# Mutants of a minibinder against a Bremerella nickel uptake protein

Target, the nickel uptake substrate-specific transmembrane region from Bremerella (possibly a single domain of it): MRYMIVLAICICGCAESASDGPSRYQISGEVLLNGKPVVAGTVQFEPDASQGNRGPMAIAEIHEGRYETDYGKGVVGGPQKIIIEAFDGNGEPGTSTMLGRPIPGGPFRTRADIPKENGTFDISVQS

Starting binder, 65 residues long: DDDDFFDFDDFRDYYARLYGRDRGGRISYRDYLDFVDSFYDPEDARDYRRRLRRYRRRHPERFAQ

Backbone model:
């Protein structure tokens, strides 16, 4: 009888616990810096706490001006801070300089209210 | 649990990706704090410092010396 509580807690033992978190939406799109595609880098989506948003961050790699969030690790939607690390892509594959040199003036930041749906979301930042 | 959205493994992987660290090395607490202070706006930096301090207290073995 003393261990009956453990059985009730085990209701979170399947993948349902992961799906019970905040809804996360798969997004993809272009990334422009000053009107030019970001050749290489990363984009981070951080829920904007100053506007009451909460949830996990999402990150994606930028390849040839485009990004796509990983399956199951999309954005929660709503107000987000967006942070771009941009590189010129002139690196050597397999080295510590694979992405090339950082674009001066980074990281680059913007904010957006991202729709709570899967889909395309293009990002434009200025320096 | 009020900060249960902080996933240290995702945060560590993001840092490692940005700085080219391979997957075998631990990163020092100081290096994480320096990253947080330089990368995020002051409000977010304060929040991440608090989350990292709490996590380190519970999991000191996850950090280089």
């Amino acid at each position: 009888m003393r261990y009956m509580i453990v059985l009730a807690i085990c209701i979170c033992g399947c993948a349902e616990s992961a799906s019970d978190g905040p809804s996360r939406y798969q997004i993809s799109g272009e990334v422009l810096l000053n009107g030019k595609p970001v050749v290489a880098g990363t984009v981070q989506f951080e829920p904007d706490a100053s506007q009451g948003n909460r949830g996990p961050m999402a990150i994606a790699e930028i390849h040839e001006g485009r990004y796509e969030t990983d399956y199951g690790k999309g954005v929660v939607g709503g107000p987000q801070k967006i942070i771009i690390e941009a590189f010129d892509g002139n690196g050597e594959p397999g080295t510590s300089t694979m992405l090339g040199r950082p674009i001066p003036g980074g990281p680059f930041r913007t904010r957006a209210d991202i729709p709570k749906e899967n889909g395309t979301f293009d990002i434009s930042v200025q320096s | 649990d009020d900060d249960d959205f902080f996933d240290f493994d995702d945060f560590r992987d993001y840092y490692a990706r940005l700085y080219g660290r391979d997957r075998g090395g631990r990163i020092s607490y100081r290096d994480y704090l320096d990253f947080v202070d330089s990368f995020y706006d002051p409000e977010d930096a304060r929040d991440y410092r608090r989350r990292l301090r709490r996590y380190r207290r519970r999991h000191p073995e996850r950090f280089a010396q």

The site lay across the target's strands and adjoining loops. The strands offered polar T42 and Q44, acidic E46, E61 and E85, basic K81 and R109, and nonpolar I59 and I83. The loops added P22, K73 and the stretch from R54 to M57, among others.

However plausible, all structures and binding effects here are predictions, not measurements. Each mutant carried one replacement in the template, the best design up to that point. The first template was the starting binder, which could not be placed reliably on the target.

## Binder helices 1 and 3

Y14T, in helix 1, left the binder about as likely to bind, by the model. Neither version had a dependable pose, so the exchange of an aromatic ring for a small hydroxyl-bearing side chain could not be read structurally. The template kept Y14.

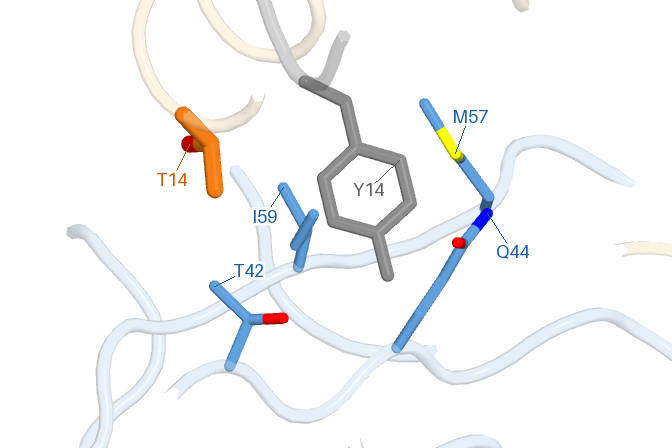
Y14T, with the old side chain in gray, the new one in orange, and target T42, Q44, M57 and I59 in blue. Here and below, any dashes link polar atoms that lie close in one sampled model; some don't hold up in repeat predictions, and the text doesn't count them.

In helix 3, Y48V made binding less likely in the model. There was still no trustworthy pose to explain why. Losing the tyrosine side chain may have mattered, and β-branched valine is also a poor helix former.

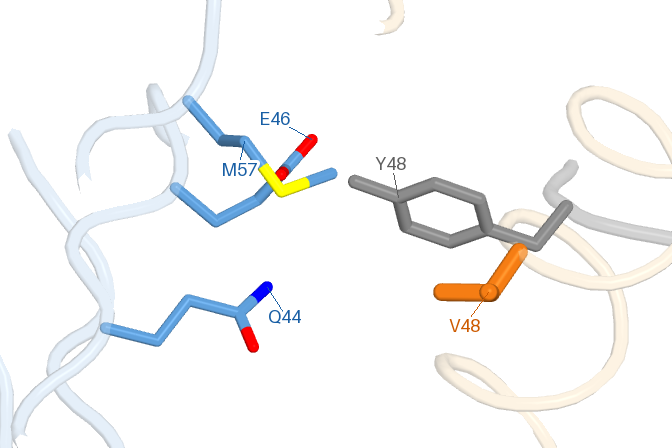
Y48V with target Q44, E46 and M57.

Y48N was also less likely to bind, by the model, and again gave no reliable placement. Since neither a small nonpolar group nor an amide could stand in, the tyrosine itself probably contributed something, and it stayed.

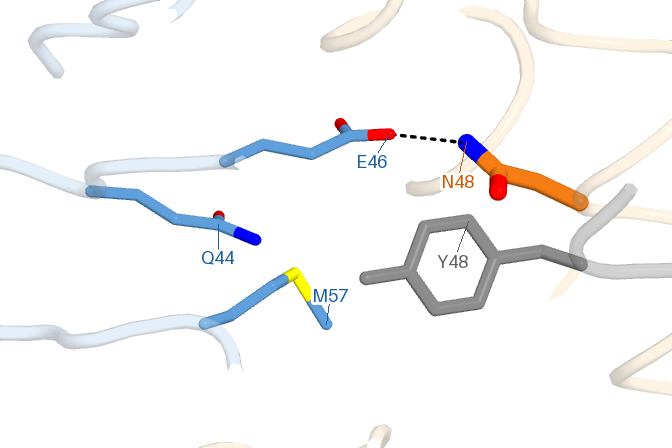
Y48N with target Q44, E46 and M57.

With D47R, one residue earlier in helix 3, the model found binding far more likely. The binder now took up a well-defined pose in which R47 formed a salt bridge with target E46. An aspartate there would have faced another carboxylate, so the replacement presumably turned repulsion into attraction. This mutant became the template.

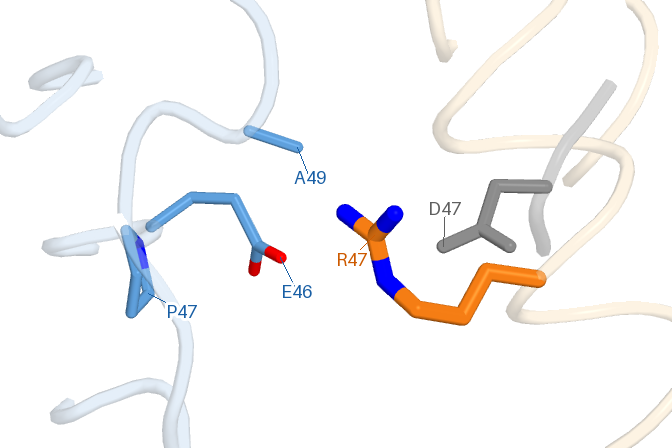
D47R alongside target E46, P47 and A49.

## The binder's loops and the charged patches

F5V, in the binder's N-terminal loop, lowered the modelled likelihood of binding. Phenylalanine had rested against target P22, R54, G55 and P56, whereas valine reached only G55 and P56. A salt bridge appeared between binder D2 and target R54, but apparently could not make up for the ring's broad coverage. F5 was retained.

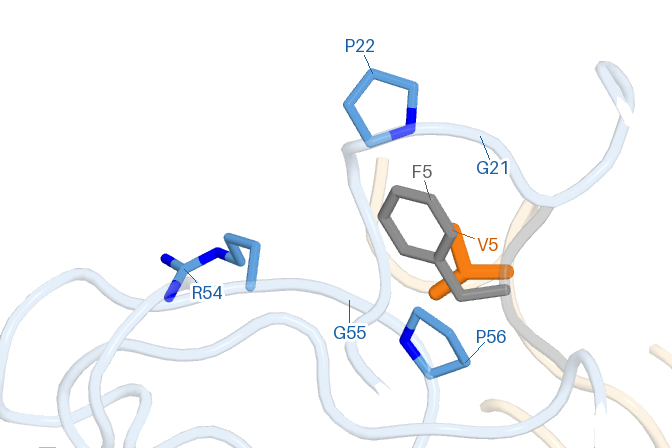
F5V with target G21, P22, R54, G55 and P56.

The helix 3 mutant D44R was far less likely to bind, by the model. D44 had sat near the like charge of target E46, but had also paired with target K81. With arginine, the complex no longer had a dependable pose. The attraction to the lysine seems to have outweighed the awkward acidic neighbour, and the aspartate stayed.

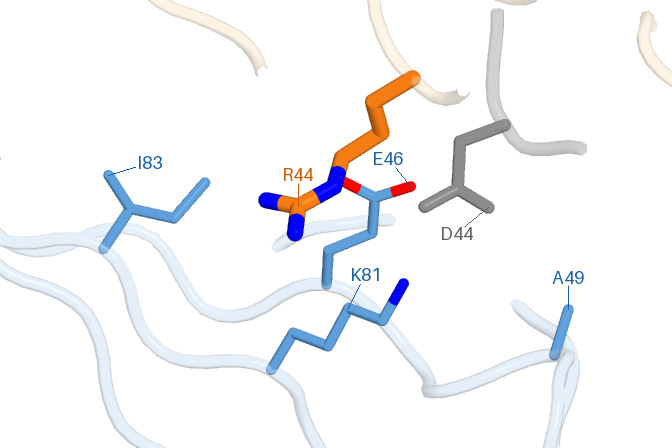
D44R among target E46, A49, K81 and I83.

Y40W, in the loop between helices 2 and 3, raised the likelihood of binding in the model. Tyrosine had hydrogen-bonded to target Q44; tryptophan instead hydrogen-bonded to target E46 and lay against it. Indole combines an NH donor with a larger flat face, which may suit these polar strand residues. W40 joined R47 in the template.

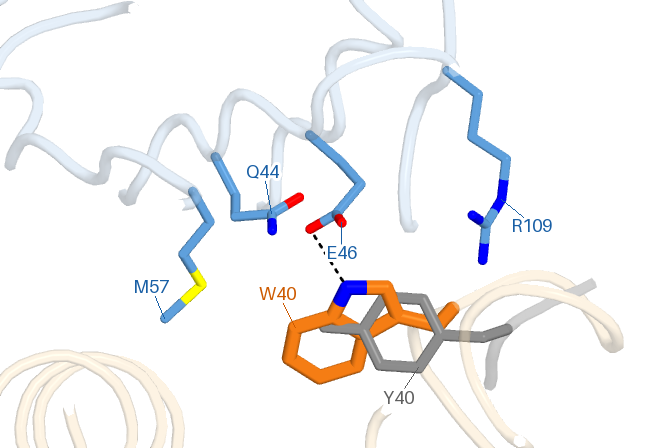
Y40W with target Q44, E46, M57 and R109.

By the model, R17L in helix 1 made the binder more likely to bind. Arginine had leaned on target E61 and formed a salt bridge with it. Leucine gave up the charge pair, yet still touched that glutamate and also reached target T42. Elsewhere, binder Y14 gained packing and a hydrogen bond with the same threonine, and binder F39 met target Q44. A closer fit across the strands plausibly repaid the lost bridge. L17 was carried forward.

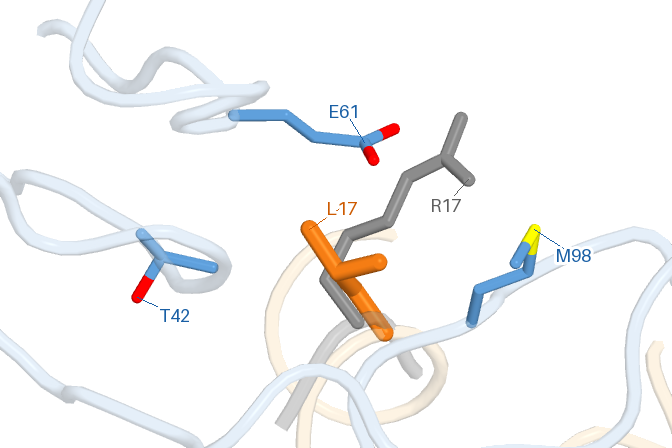
R17L beside target T42, E61 and M98.

## Along helix 3

E43D made no appreciable difference to how likely the model thought binding was. E43 had only grazed target A49, S50 and K81, and the shorter aspartate made no persistent contact. Reach seemed unimportant as long as the charge was preserved, and the template was unchanged.

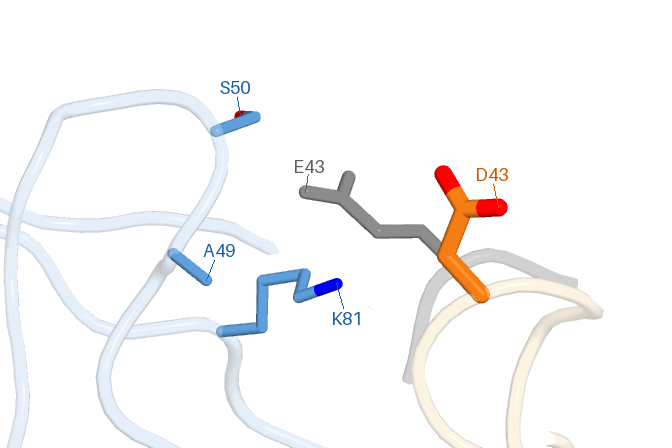
E43D with target A49, S50 and K81.

At the same position, E43I left the binder far less likely to bind, by the model, and was dropped. The pose became unreliable, which the glutamate's faint contacts do not explain. Perhaps negative charge near target K81 helped at a distance, or an acidic residue supported the start of helix 3 better than a branched hydrophobe.

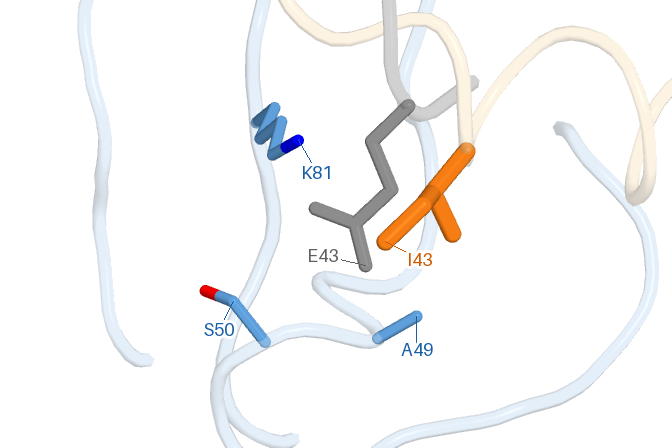
E43I laid onto the template's pose, with target A49, S50 and K81.

Further along the helix, R51Y sharply reduced the modelled likelihood of binding. Arginine had just brushed target E46, and tyrosine found no steady partner. Binder F39 lost target Q44, while binder F5, D7 and F11 picked up target G21, K73 and M57, respectively. The local contacts hardly account for so large an effect, though losing a positive charge near target E46 may have let the binder shift. R51 remained.

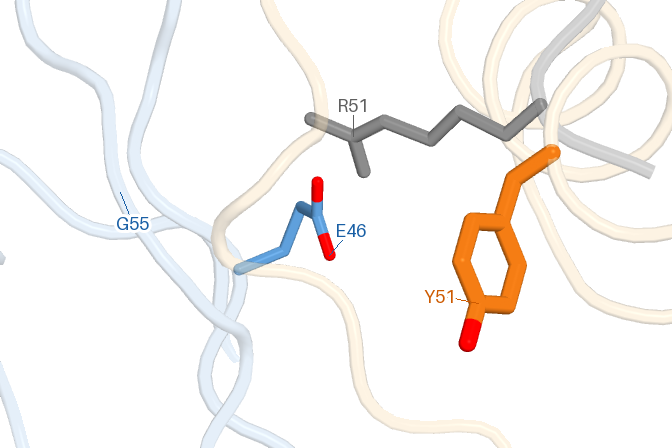
R51Y with target E46 and G55.

## The helices over the target's strands

L18K, in helix 1, was far less likely to bind in the model's estimate. Leucine had nestled against target T42 and E85. Lysine stayed on the glutamate and added a salt bridge to it, but left the threonine. Binder Y14 also lost its hydrogen bond to target T42, and target Q44 lost its packing with binder F39 and its hydrogen bond with binder W40. The new charge pair, and a contact between binder F11 and target M57, seemingly could not offset that disruption, so L18 was kept.

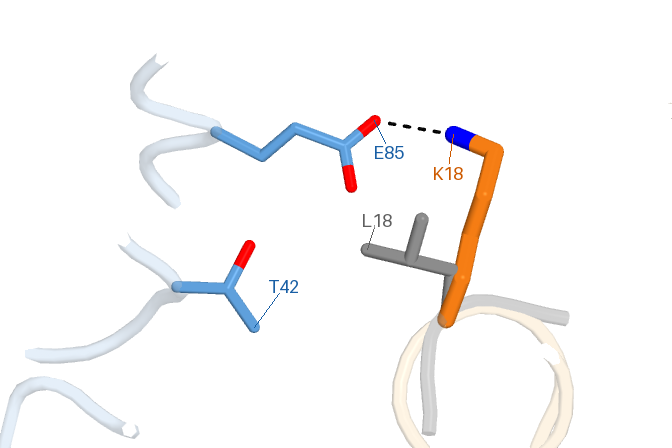
L18K with target T42 and E85.

D44R was then repeated on the template that now held W40 and L17, and again the model rated binding far less likely. The salt bridge to target K81 was removed and no credible pose remained. The intervening replacements had evidently not made this aspartate dispensable.

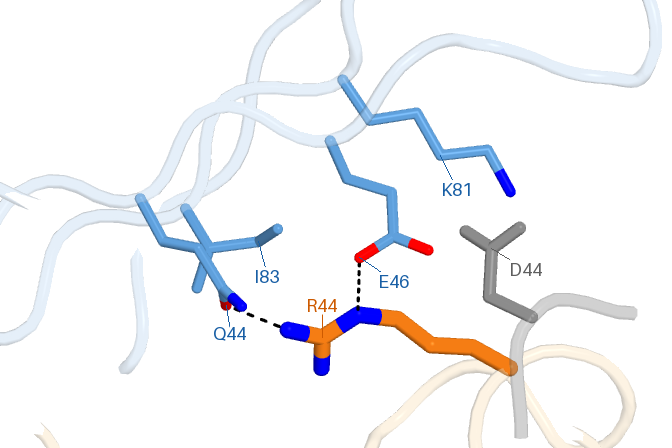
D44R with target Q44, E46, K81 and I83.

Trimming a helix 3 side chain with R47A made binding less likely, by the model. Alanine had no lasting contact in place of the salt bridge to target E46. Binder W40 engaged that glutamate, binder Y14 traded target T42 for M57, and binder F39 left target Q44. This suggested that D47R had supplied a useful attraction as well as removing an unfavorable charge. The arginine stayed.

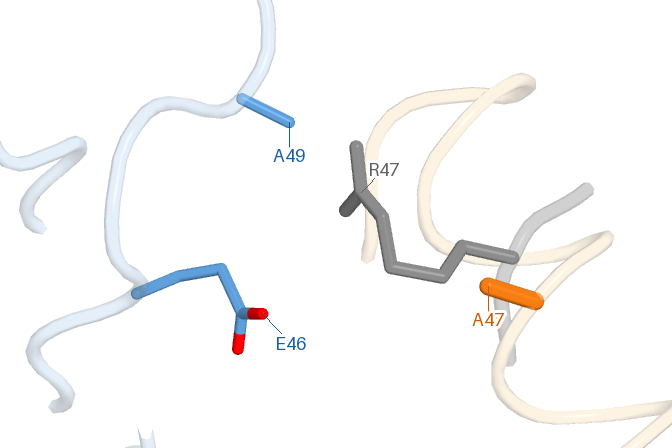
R47A with target E46 and A49.

In helix 2, F39Q gave a mutant about as likely to bind as the template, according to the model. Phenylalanine had covered target Q44, I83 and E85. Glutamine lay against only E85 but hydrogen-bonded to it, and the backbone hydrogen bond to target R109 survived. Binder Y14 moved from target T42 to M57, binder W40 switched its hydrogen bond from target Q44 to E46, and binder L18 reached target F87. Gains and losses appeared to balance, and F39 was retained.

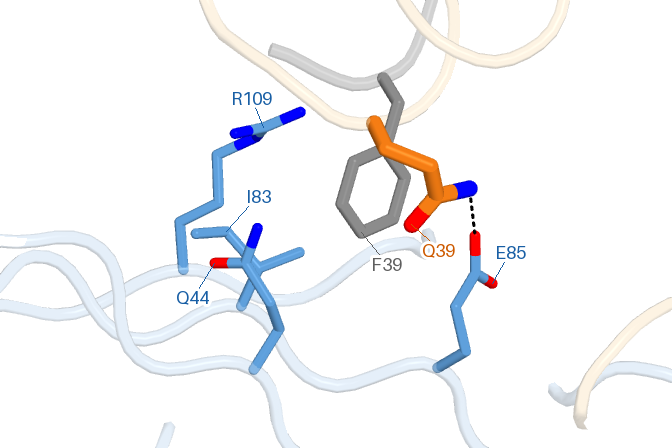
F39Q among target Q44, I83, E85 and R109.

Y14R, back in helix 1, made modelled binding far less likely and was not adopted. Tyrosine had lain across target T42, Q44 and I59 and hydrogen-bonded to the threonine. Arginine kept the latter two contacts but hydrogen-bonded to target Q44, which lost its packing with binder F39 and its bond with binder W40. Binder L17 and L18 gained target L99 and F87, respectively, without rescuing the mutant. Arginine may have competed with its neighbours for the glutamine. The neutral Y14T result came before there was a defined pose, so it said little about this arrangement.

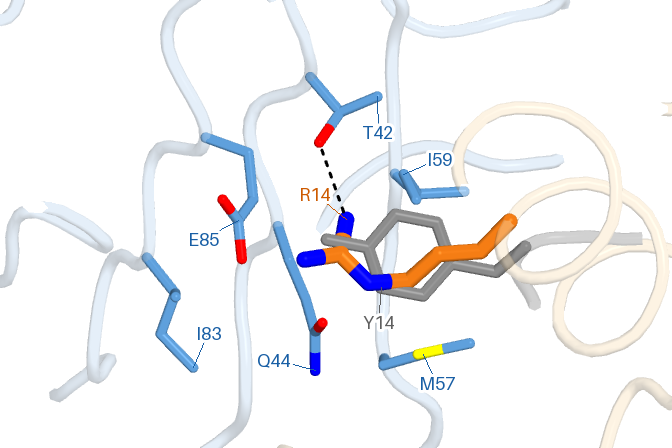
Y14R with target T42, Q44, M57, I59, I83 and E85.

## The whole interface

The best design combined D47R, Y40W and R17L. By the model, it was far more likely to bind than the starting binder, and its interface was predicted with confidence.

Final binder: DDDDFFDFDDFRDYYALLYGRDRGGRISYRDYLDFVDSFWDPEDARRYRRRLRRYRRRHPERFAQ

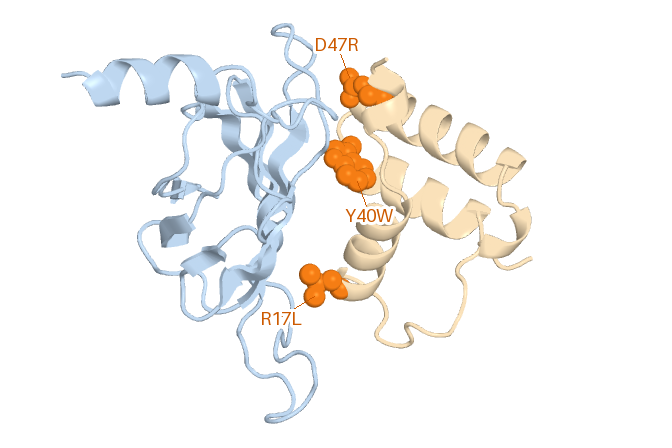
The final complex, with the target in pale blue, the binder in pale orange and the side chains that differ from the start as orange spheres.

The predictions favored a binder that matched this target's charges locally: arginine at 47 for target E46, and aspartate at 44 for target K81. Binder D41 and D10 also bridged to target K81 and K73, respectively, though neither was varied. Over the strands, the favored binder residues were leucines at 17 and 18 around target T42, and aromatics able to both pack and hydrogen-bond. In the final complex these were Y14 on target T42, W40 on target Q44 and Y48 on target E46. A broad ring at binder position 5 suited the target's proline-bearing loops, while position 39 accepted phenylalanine or glutamine, with its backbone bonded to target R109.

The predictions argued against smaller side chains at binder positions 5, 47 and 48, and against positive charge at 14, 18 or 44, even where it brought a new salt bridge. They also favored keeping an acid at 43 and arginine at 51, although both made little direct contact with the target.